The target was a DNA alkylation repair protein from an Actinomycetes bacterium.

Target sequence: MAHKSWWDTVDSLGTTAVSPLTLKFQSVALMRKWNKSSNMWLVRASIQHQRGRKSETDIPLLIEFMSRHSSESEFFIAKAIGWALRDLSRINNLEVKKFLKTHPELDKVAVREALKLGYK

Starting minibinder sequence: SSERRSDKAAIIEIARDLLELAVKKAKSEGDESFVERLERVLKRFFRRVFGPDAFDEFMRDFRRRRQ

In silico complex, binder last:
């Protein structure tokens, strides 16, 4: 119960504050700090902080952040990775295919979400 | 429970880190308007999540730490 409403809360803060601020100011060190955190909501926020940037996405950074957590089975992390891969498929689908091939350990939730747009 | 404490701690850490970044960058660029906008967003967020006085308490602690 609390986790369902809480992910909406974290994502809303990400959309309204984290993404615009980190786009405006150099923040790679801070996002990497969150990505290395033991707190799943900080990890999720870091993976998602570039959502909406389309062609301005720092793809190597996104790959680093997803790769660090590719073996995790936590549902909210797997969902964050899946949504990030789905967004990436609209930018560069070859990078998504490469990521999936090189990370066979990736949770099925993430893979399923990543492939929702696969035949477009 | 411990999950709820961890969840709330994440919001506080995010807010602190973002404000520190915003204040630092406002100093270097001479533009405080983004800090004010961020405070307004965070105040609304803290009220919803932690209650009506939570952001004022957070800001008192945030300012104290910056001395």
């Amino acid at each position: 119960m609390a986790h369902k409403s809480w992910w909406d809360t974290v994502d809303s803060l990400g959309t309204t504050a984290v993404s615009p601020l980190t786009l405006k100011f150099q923040s790679v060190a801070l996002m990497r700090k969150w990505n290395k955190s033991s707190n799943m909501w900080l990890v999720r926020a870091s993976i998602q902080h570039q959502r909406g940037r389309k062609s301005e996405t720092d793809i190597p950074l996104l790959i680093e952040f997803m790769s660090r957590h590719s073996s995790e089975s936590e549902f909210f992390i797997a969902k964050a990775i899946g949504w990030a891969l789905r967004d990436l498929s609209r930018i560069n689908n070859l990078e998504v295919k490469k990521f999936l091939k090189t990370h066979p350990e990736l949770d099925k939730v993430a893979v399923r979400e990543a492939l929702k747009l696969g035949y477009k | 429970s411990s999950e709820r404490r961890s969840d709330k701690a994440a919001i506080i850490e995010i807010a602190r880190d973002l404000l520190e970044l915003a204040v630092k960058k406002a100093k270097s660029e001479g533009d405080e308007s983004f800090v004010e906008r961020l405070e307004r967003v965070l105040k609304r967020f803290f009220r919803r999540v932690f209650g009506p006085d939570a952001f004022d308490e957070f800001m008192r602690d945030f300012r104290r730490r910056r001395q």

All structures, and all verdicts on whether a swap strengthened, weakened or maintained binding, were computed rather than measured.

## Mutant 1: E3M/I14M

E3M/I14M was predicted to bind more tightly than the starting design. In the binder's first helix, Glu3 had lacked a lasting partner, whereas Met3 lay against target Trp6. Met14 kept the contacts of Ile14 with target Trp34 and Leu42 and exchanged Leu13 for Ala45. Flexible, unbranched methionine may have fitted these nonpolar surfaces well, though neither swap could be credited alone. Both were carried forward.

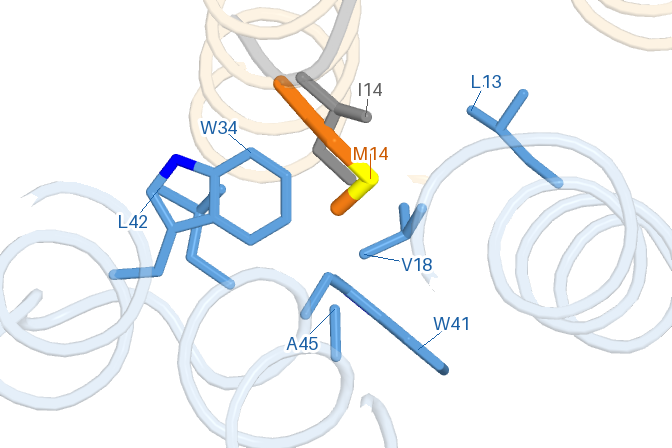
I14M, with the old side chain in gray, the new one in orange and target residues, including Leu13, Trp34, Leu42 and Ala45, in blue. Throughout, dashed lines are the polar contacts of just the one model drawn; a bond that most other predictions lack is treated as absent in the text.

## Mutant 2: E13D/M14F

E13D/M14F was expected to reduce affinity sharply relative to mutant 1, and was dropped. Shortening binder Glu13 to aspartate broke its salt bridge to target Lys33. Binder Phe14 still met target Trp34 and Leu42, and reached Leu13 and Val18 instead of Ala45. The rigid ring may have fitted poorly despite its new contacts.

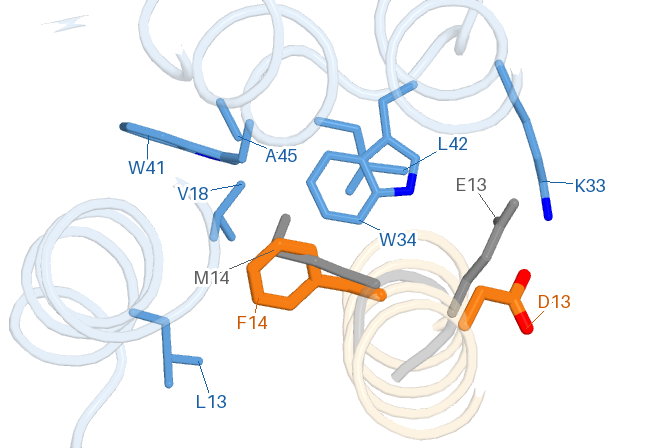
M14F and E13D near target Leu13, Val18, Lys33, Trp34 and Leu42.

## Mutant 3: R4Y/V41A

With R4Y/V41A, the binder was predicted to bind worse, so mutant 1 stayed the best design so far. Binder Arg4 had only grazed target Met40. Tyr4 settled against target Trp6, but binder Met3 lost that same partner. In the second helix, Ala41 gave up the faint contacts of valine with target Leu13, Thr16 and Ala17. Competition for the tryptophan or thinner packing could have been responsible.

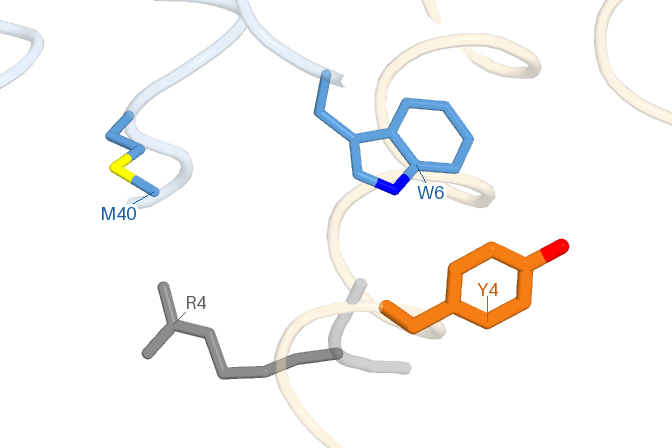
R4Y beside target Trp6 and Met40.

## Mutant 4: F34W/F45A

The second-helix pair F34W/F45A left predicted binding about the same and was not kept. Binder Trp34 covered target Pro20 and Phe25 as well as Leu21 and Lys24, which the phenylalanine had already touched. At binder position 45, alanine held on to target Leu13 but lost Thr9 and Val10. A gain at one site may have offset a loss at the other, or both effects may have been small.

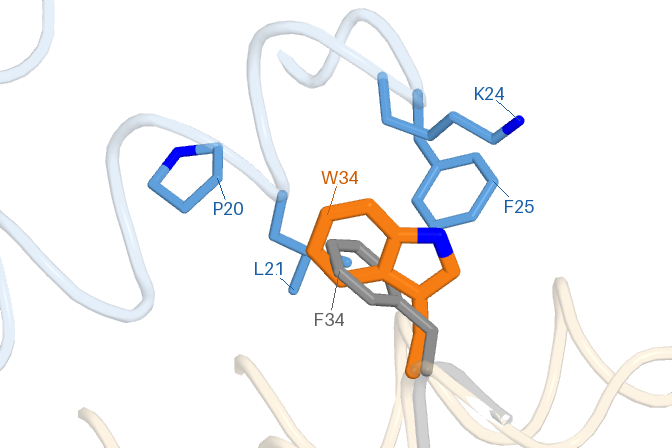
F34W with target Pro20, Leu21, Lys24 and Phe25.

## Mutant 5: S28R

S28R was expected to make little difference to affinity. Binder Ser28, late in the first helix, had made no consistent contact, while arginine reached Phe25 in a target loop. That peripheral contact apparently added little, and the serine was retained.

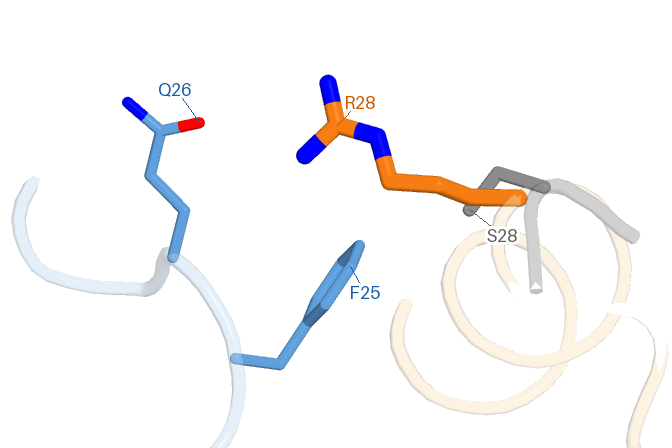
S28R near target Phe25 and Gln26.

## Mutant 6: S1A/F45Y

S1A/F45Y was predicted to destabilize the complex and was set aside. The binder's first residue lost a glancing contact with target Trp6. Binder Tyr45 hydrogen-bonded to the backbone of target Thr9, stayed against Thr9 and Leu13, and traded Val10 for Ser12. Elsewhere, binder Glu13 lost its salt bridge to target Lys33. A hydroxyl must shed water to enter an interface, and the new hydrogen bond may not have repaid that cost.

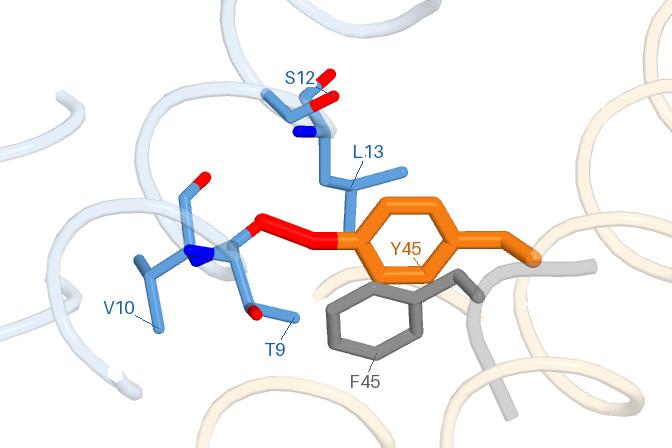
F45Y alongside target Thr9, Val10, Ser12 and Leu13.

## Mutant 7: D17Y/L42Q

The D17Y/L42Q mutant was predicted to bind far more weakly than mutant 1, and neither swap was kept. Binder Asp17, in the first helix, had rested on target Leu30 and Trp34, forming a salt bridge to Lys33 and a hydrogen bond to Trp34. Tyrosine preserved the packing but replaced both polar links with a hydrogen bond to target Ser27. The salt bridge from binder Glu13 also disappeared.

In the second helix, polar Gln42 lost the contact that leucine had made with target Leu13. Lost charge pairing and lost nonpolar packing could both have contributed.

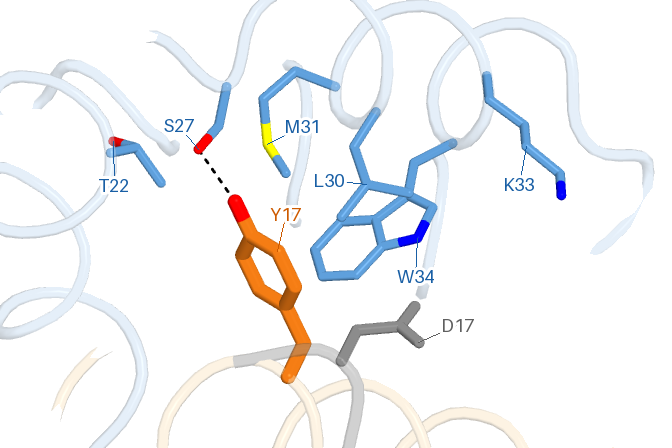
D17Y among target Ser27, Leu30, Lys33 and Trp34.

## Mutant 8: L18M/V41I

L18M/V41I was expected to enhance affinity over mutant 1 and became the best design so far. In the first helix, Met18 retained the contacts of leucine with target Val18, Leu21 and Trp34 and extended to Leu13 and Ala17. Binder Ile41 rested against target Thr16, which valine had only brushed. Together, these modest changes in shape probably filled the largely nonpolar surface more completely.

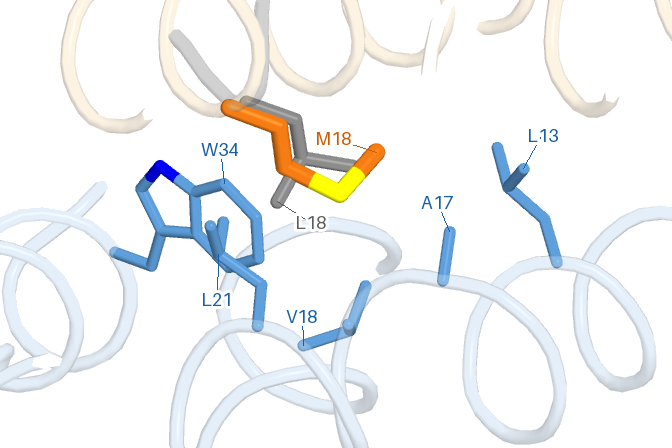
L18M with target Leu13, Ala17, Val18, Leu21 and Trp34.

## Mutant 9: E13S

E13S was predicted to bind about as well as mutant 8 and was not adopted. Binder Glu13 had paired with target Lys33 and leaned on Leu42, whereas serine lost the salt bridge and scarcely reached the leucine. This charge pair therefore seemed dispensable, perhaps because binder Asp17 engaged the same lysine. In hindsight, that cast more suspicion on the phenylalanine in mutant 2.

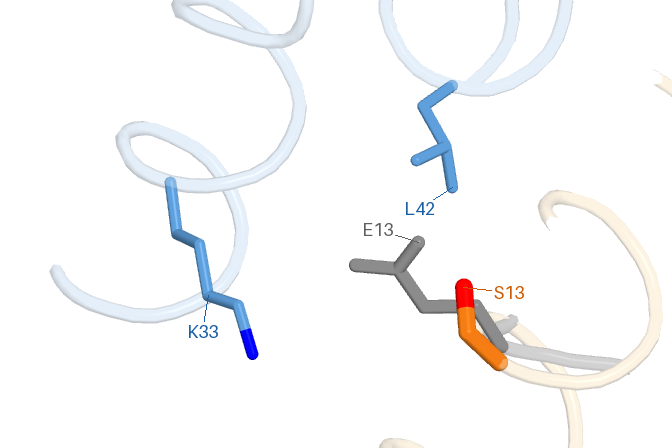
E13S beside target Lys33 and Leu42.

## Mutant 10: S6I/D17N

Weaker binding was predicted for S6I/D17N, which was discarded. Binder Ile6 lost the backbone hydrogen bond that had linked Ser6 to target Asn39, and binder Met3 left target Trp6. Binder Asn17 kept the packing on target Leu30 and Trp34 and the hydrogen bond to Trp34, but its neutral amide could not form the salt bridge to Lys33. This suggested a role for the charge, although the swap at position 6 could also have explained the decline.

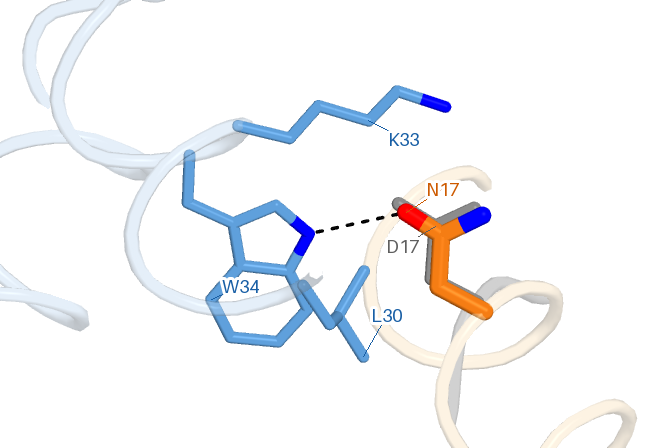
D17N near target Leu30, Lys33 and Trp34.

## Mutant 11: D17S/F45H

D17S/F45H was predicted to bind worse, leaving mutant 8 in place. Binder Ser17 only skimmed target Leu30 and Trp34 and made neither of the aspartate's polar links. Binder His45 hydrogen-bonded to target Thr9 and Ser12 but lost the phenylalanine's contacts with Val10 and Leu13. The binder also shifted on the target, with its Glu13 now hydrogen-bonding to target Trp34. The new bonds apparently did not make up for the losses.

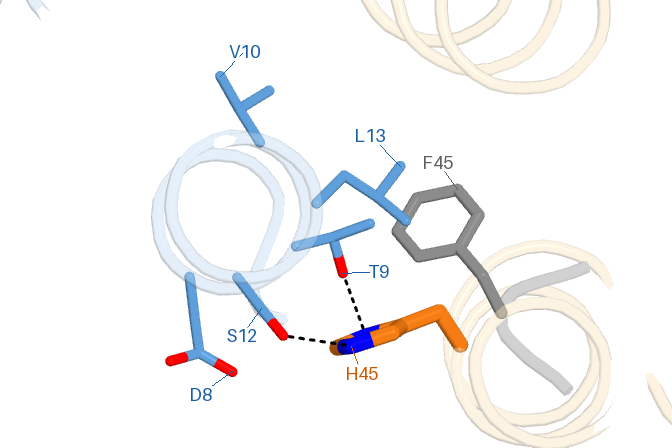
F45H with target Thr9, Val10, Ser12 and Leu13.

## Mutant 12: S1D/F34L

S1D/F34L was predicted to destabilize the complex greatly and was rejected. In mutant 8, binder Ser1 had formed a backbone hydrogen bond with target Trp6, which aspartate lost. Binder Phe34 had spanned target Pro20, Leu21, Lys24 and Phe25, while leucine reached only Leu21. Since tryptophan had been tolerated in mutant 4, this patch may have favored a broad aromatic face, though neither replacement was tested alone.

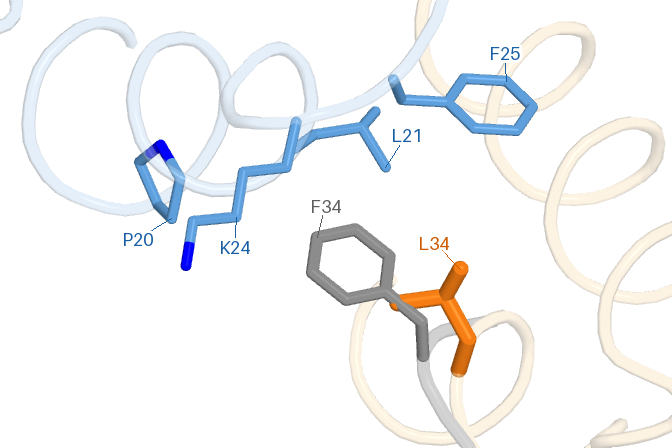
F34L beside target Pro20, Leu21, Lys24 and Phe25.

## Mutant 13: M18W/K25L

The first-helix swaps M18W/K25L were expected to reduce affinity severely and were not carried forward. Binder Met18 had nestled among target Leu13, Ala17, Val18, Leu21 and Trp34, and binder Lys25 had lain against target Phe25. The mutant could not be placed reliably on the target, so no new contacts could explain the result. Crowding by the bulky tryptophan was one plausible cause.

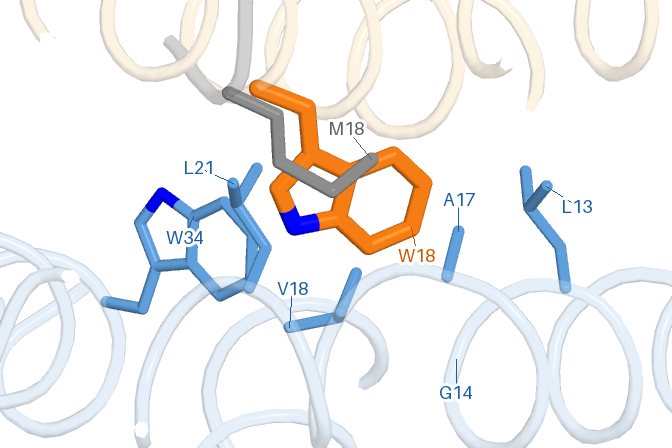
M18W with target Leu13, Ala17, Val18, Leu21 and Trp34.

## Mutant 14: V49I

Predicted affinity was essentially unchanged by V49I. Late in the binder's second helix, isoleucine kept the contact of valine with target Thr9 and added Trp6, while binder Ile11 lost touch with target Val10. The extra carbon seemed only to redistribute the packing, and valine stayed.

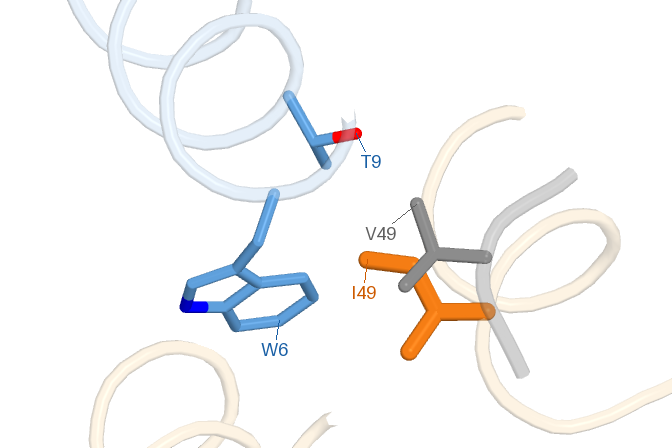
V49I near target Trp6 and Thr9.

## Mutant 15: I41Y

I41Y was predicted to bind about as tightly as mutant 8, which remained the best design so far. Binder Ile41 had contacted target Thr16, and tyrosine spread over Leu13 and Ala17 too. The position evidently had room for a ring, but the wider contact brought no computed benefit.

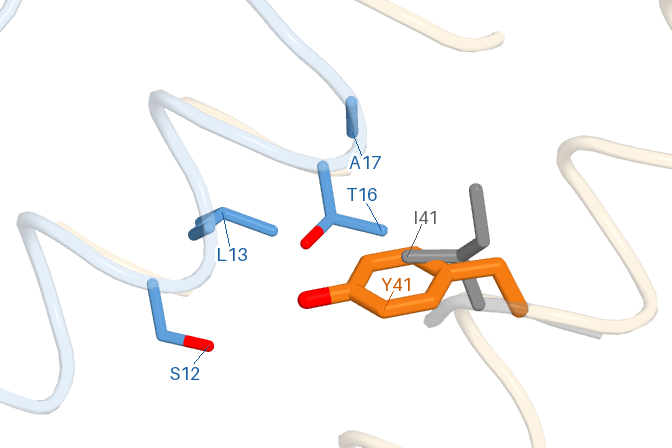
I41Y alongside target Ser12, Leu13, Thr16 and Ala17.

## Mutant 16: D7I

D7I was predicted to stabilize the complex relative to mutant 8 and was carried forward. Binder Asp7, early in the first helix, had sat against target Trp6 and Trp41, hydrogen-bonding to the latter. Isoleucine gave up that bond but touched both rings and target Trp7. Nearby, binder Met3 moved from target Trp6 to Trp41, and binder Arg4 took up contact with Trp6. This single swap suggested that the tryptophan cluster preferred a hydrocarbon to a carboxylate, which is costly to withdraw from water.

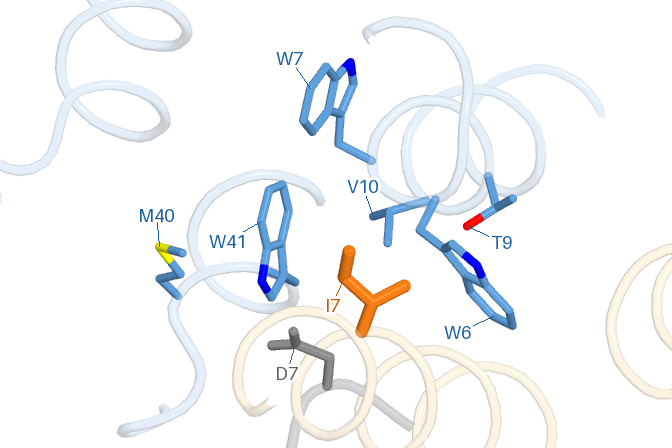
D7I among target Trp6, Trp7 and Trp41.

## Mutant 17: M3W/M14V

M3W/M14V was predicted to bind much worse than mutant 16 and was dropped. Binder Met3 had touched target Trp41 and Phe76. Tryptophan exchanged Phe76 for Met40 and added a backbone hydrogen bond with Trp41. Binder Val14 kept target Leu13 and Trp34 but lost Val10, Leu42 and Ala45, while binder Met18 slipped off target Leu13 and Ala17. The short, branched valine probably left the site underfilled, though the tryptophan may have shared the blame.

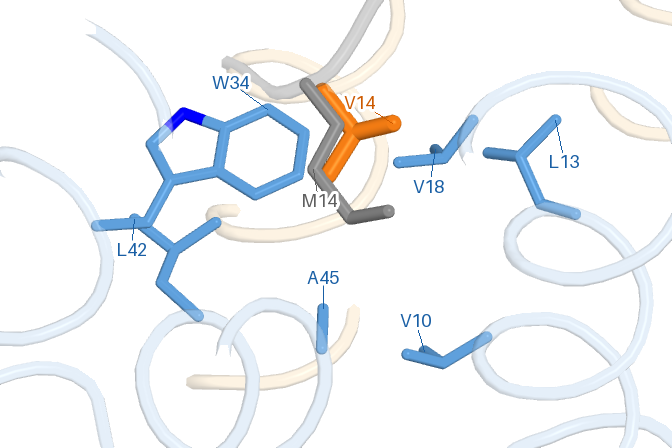
M14V with target Val10, Leu13, Trp34, Leu42 and Ala45.

## Final design

Mutant 16 was the best overall. It carried E3M/D7I/I14M/L18M/V41I and was predicted to bind far more tightly than the starting design, with a confidently modelled interface.

Final sequence: SSMRRSIKAAIIEMARDMLELAVKKAKSEGDESFVERLERILKRFFRRVFGPDAFDEFMRDFRRRRQ

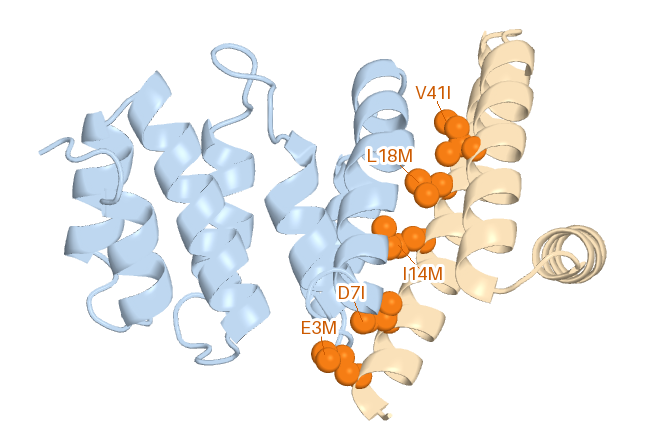
The whole final complex, with the target in pale blue, the binder in pale orange and side chains that differ from the start as orange spheres.

## What the predictions favored

The predictions favored a nonpolar stripe along the binder's first helix. Isoleucine at position 7, facing target Trp6, Trp7 and Trp41, had the clearest support. Flexible methionines at binder positions 14 and 18 suited the surface around target Leu13 and Trp34, and another at position 3 reached target Trp41 and Phe76, though each arrived in a paired swap. Beside this stripe, binder Asp17 offered a charge to target Lys33 and a hydrogen-bond acceptor to Trp34, and every mutant that replaced it fared worse.

On the binder's second helix, the models favored an aromatic ring at position 34 and accepted isoleucine or tyrosine at 41. Phenylalanine at 45 covered target Thr9 and Leu13, although alanine was tolerated alongside F34W.

The binder choices to avoid, all inferred from paired swaps, were phenylalanine or valine at 14, a neutral residue at 17, tryptophan at 18, leucine at 34, glutamine at 42 and polar rings at 45. Extra contacts from positions 28, 41 and 49 did little by themselves for predicted affinity, and well-fitted nonpolar packing generally served better than added hydrogen bonds.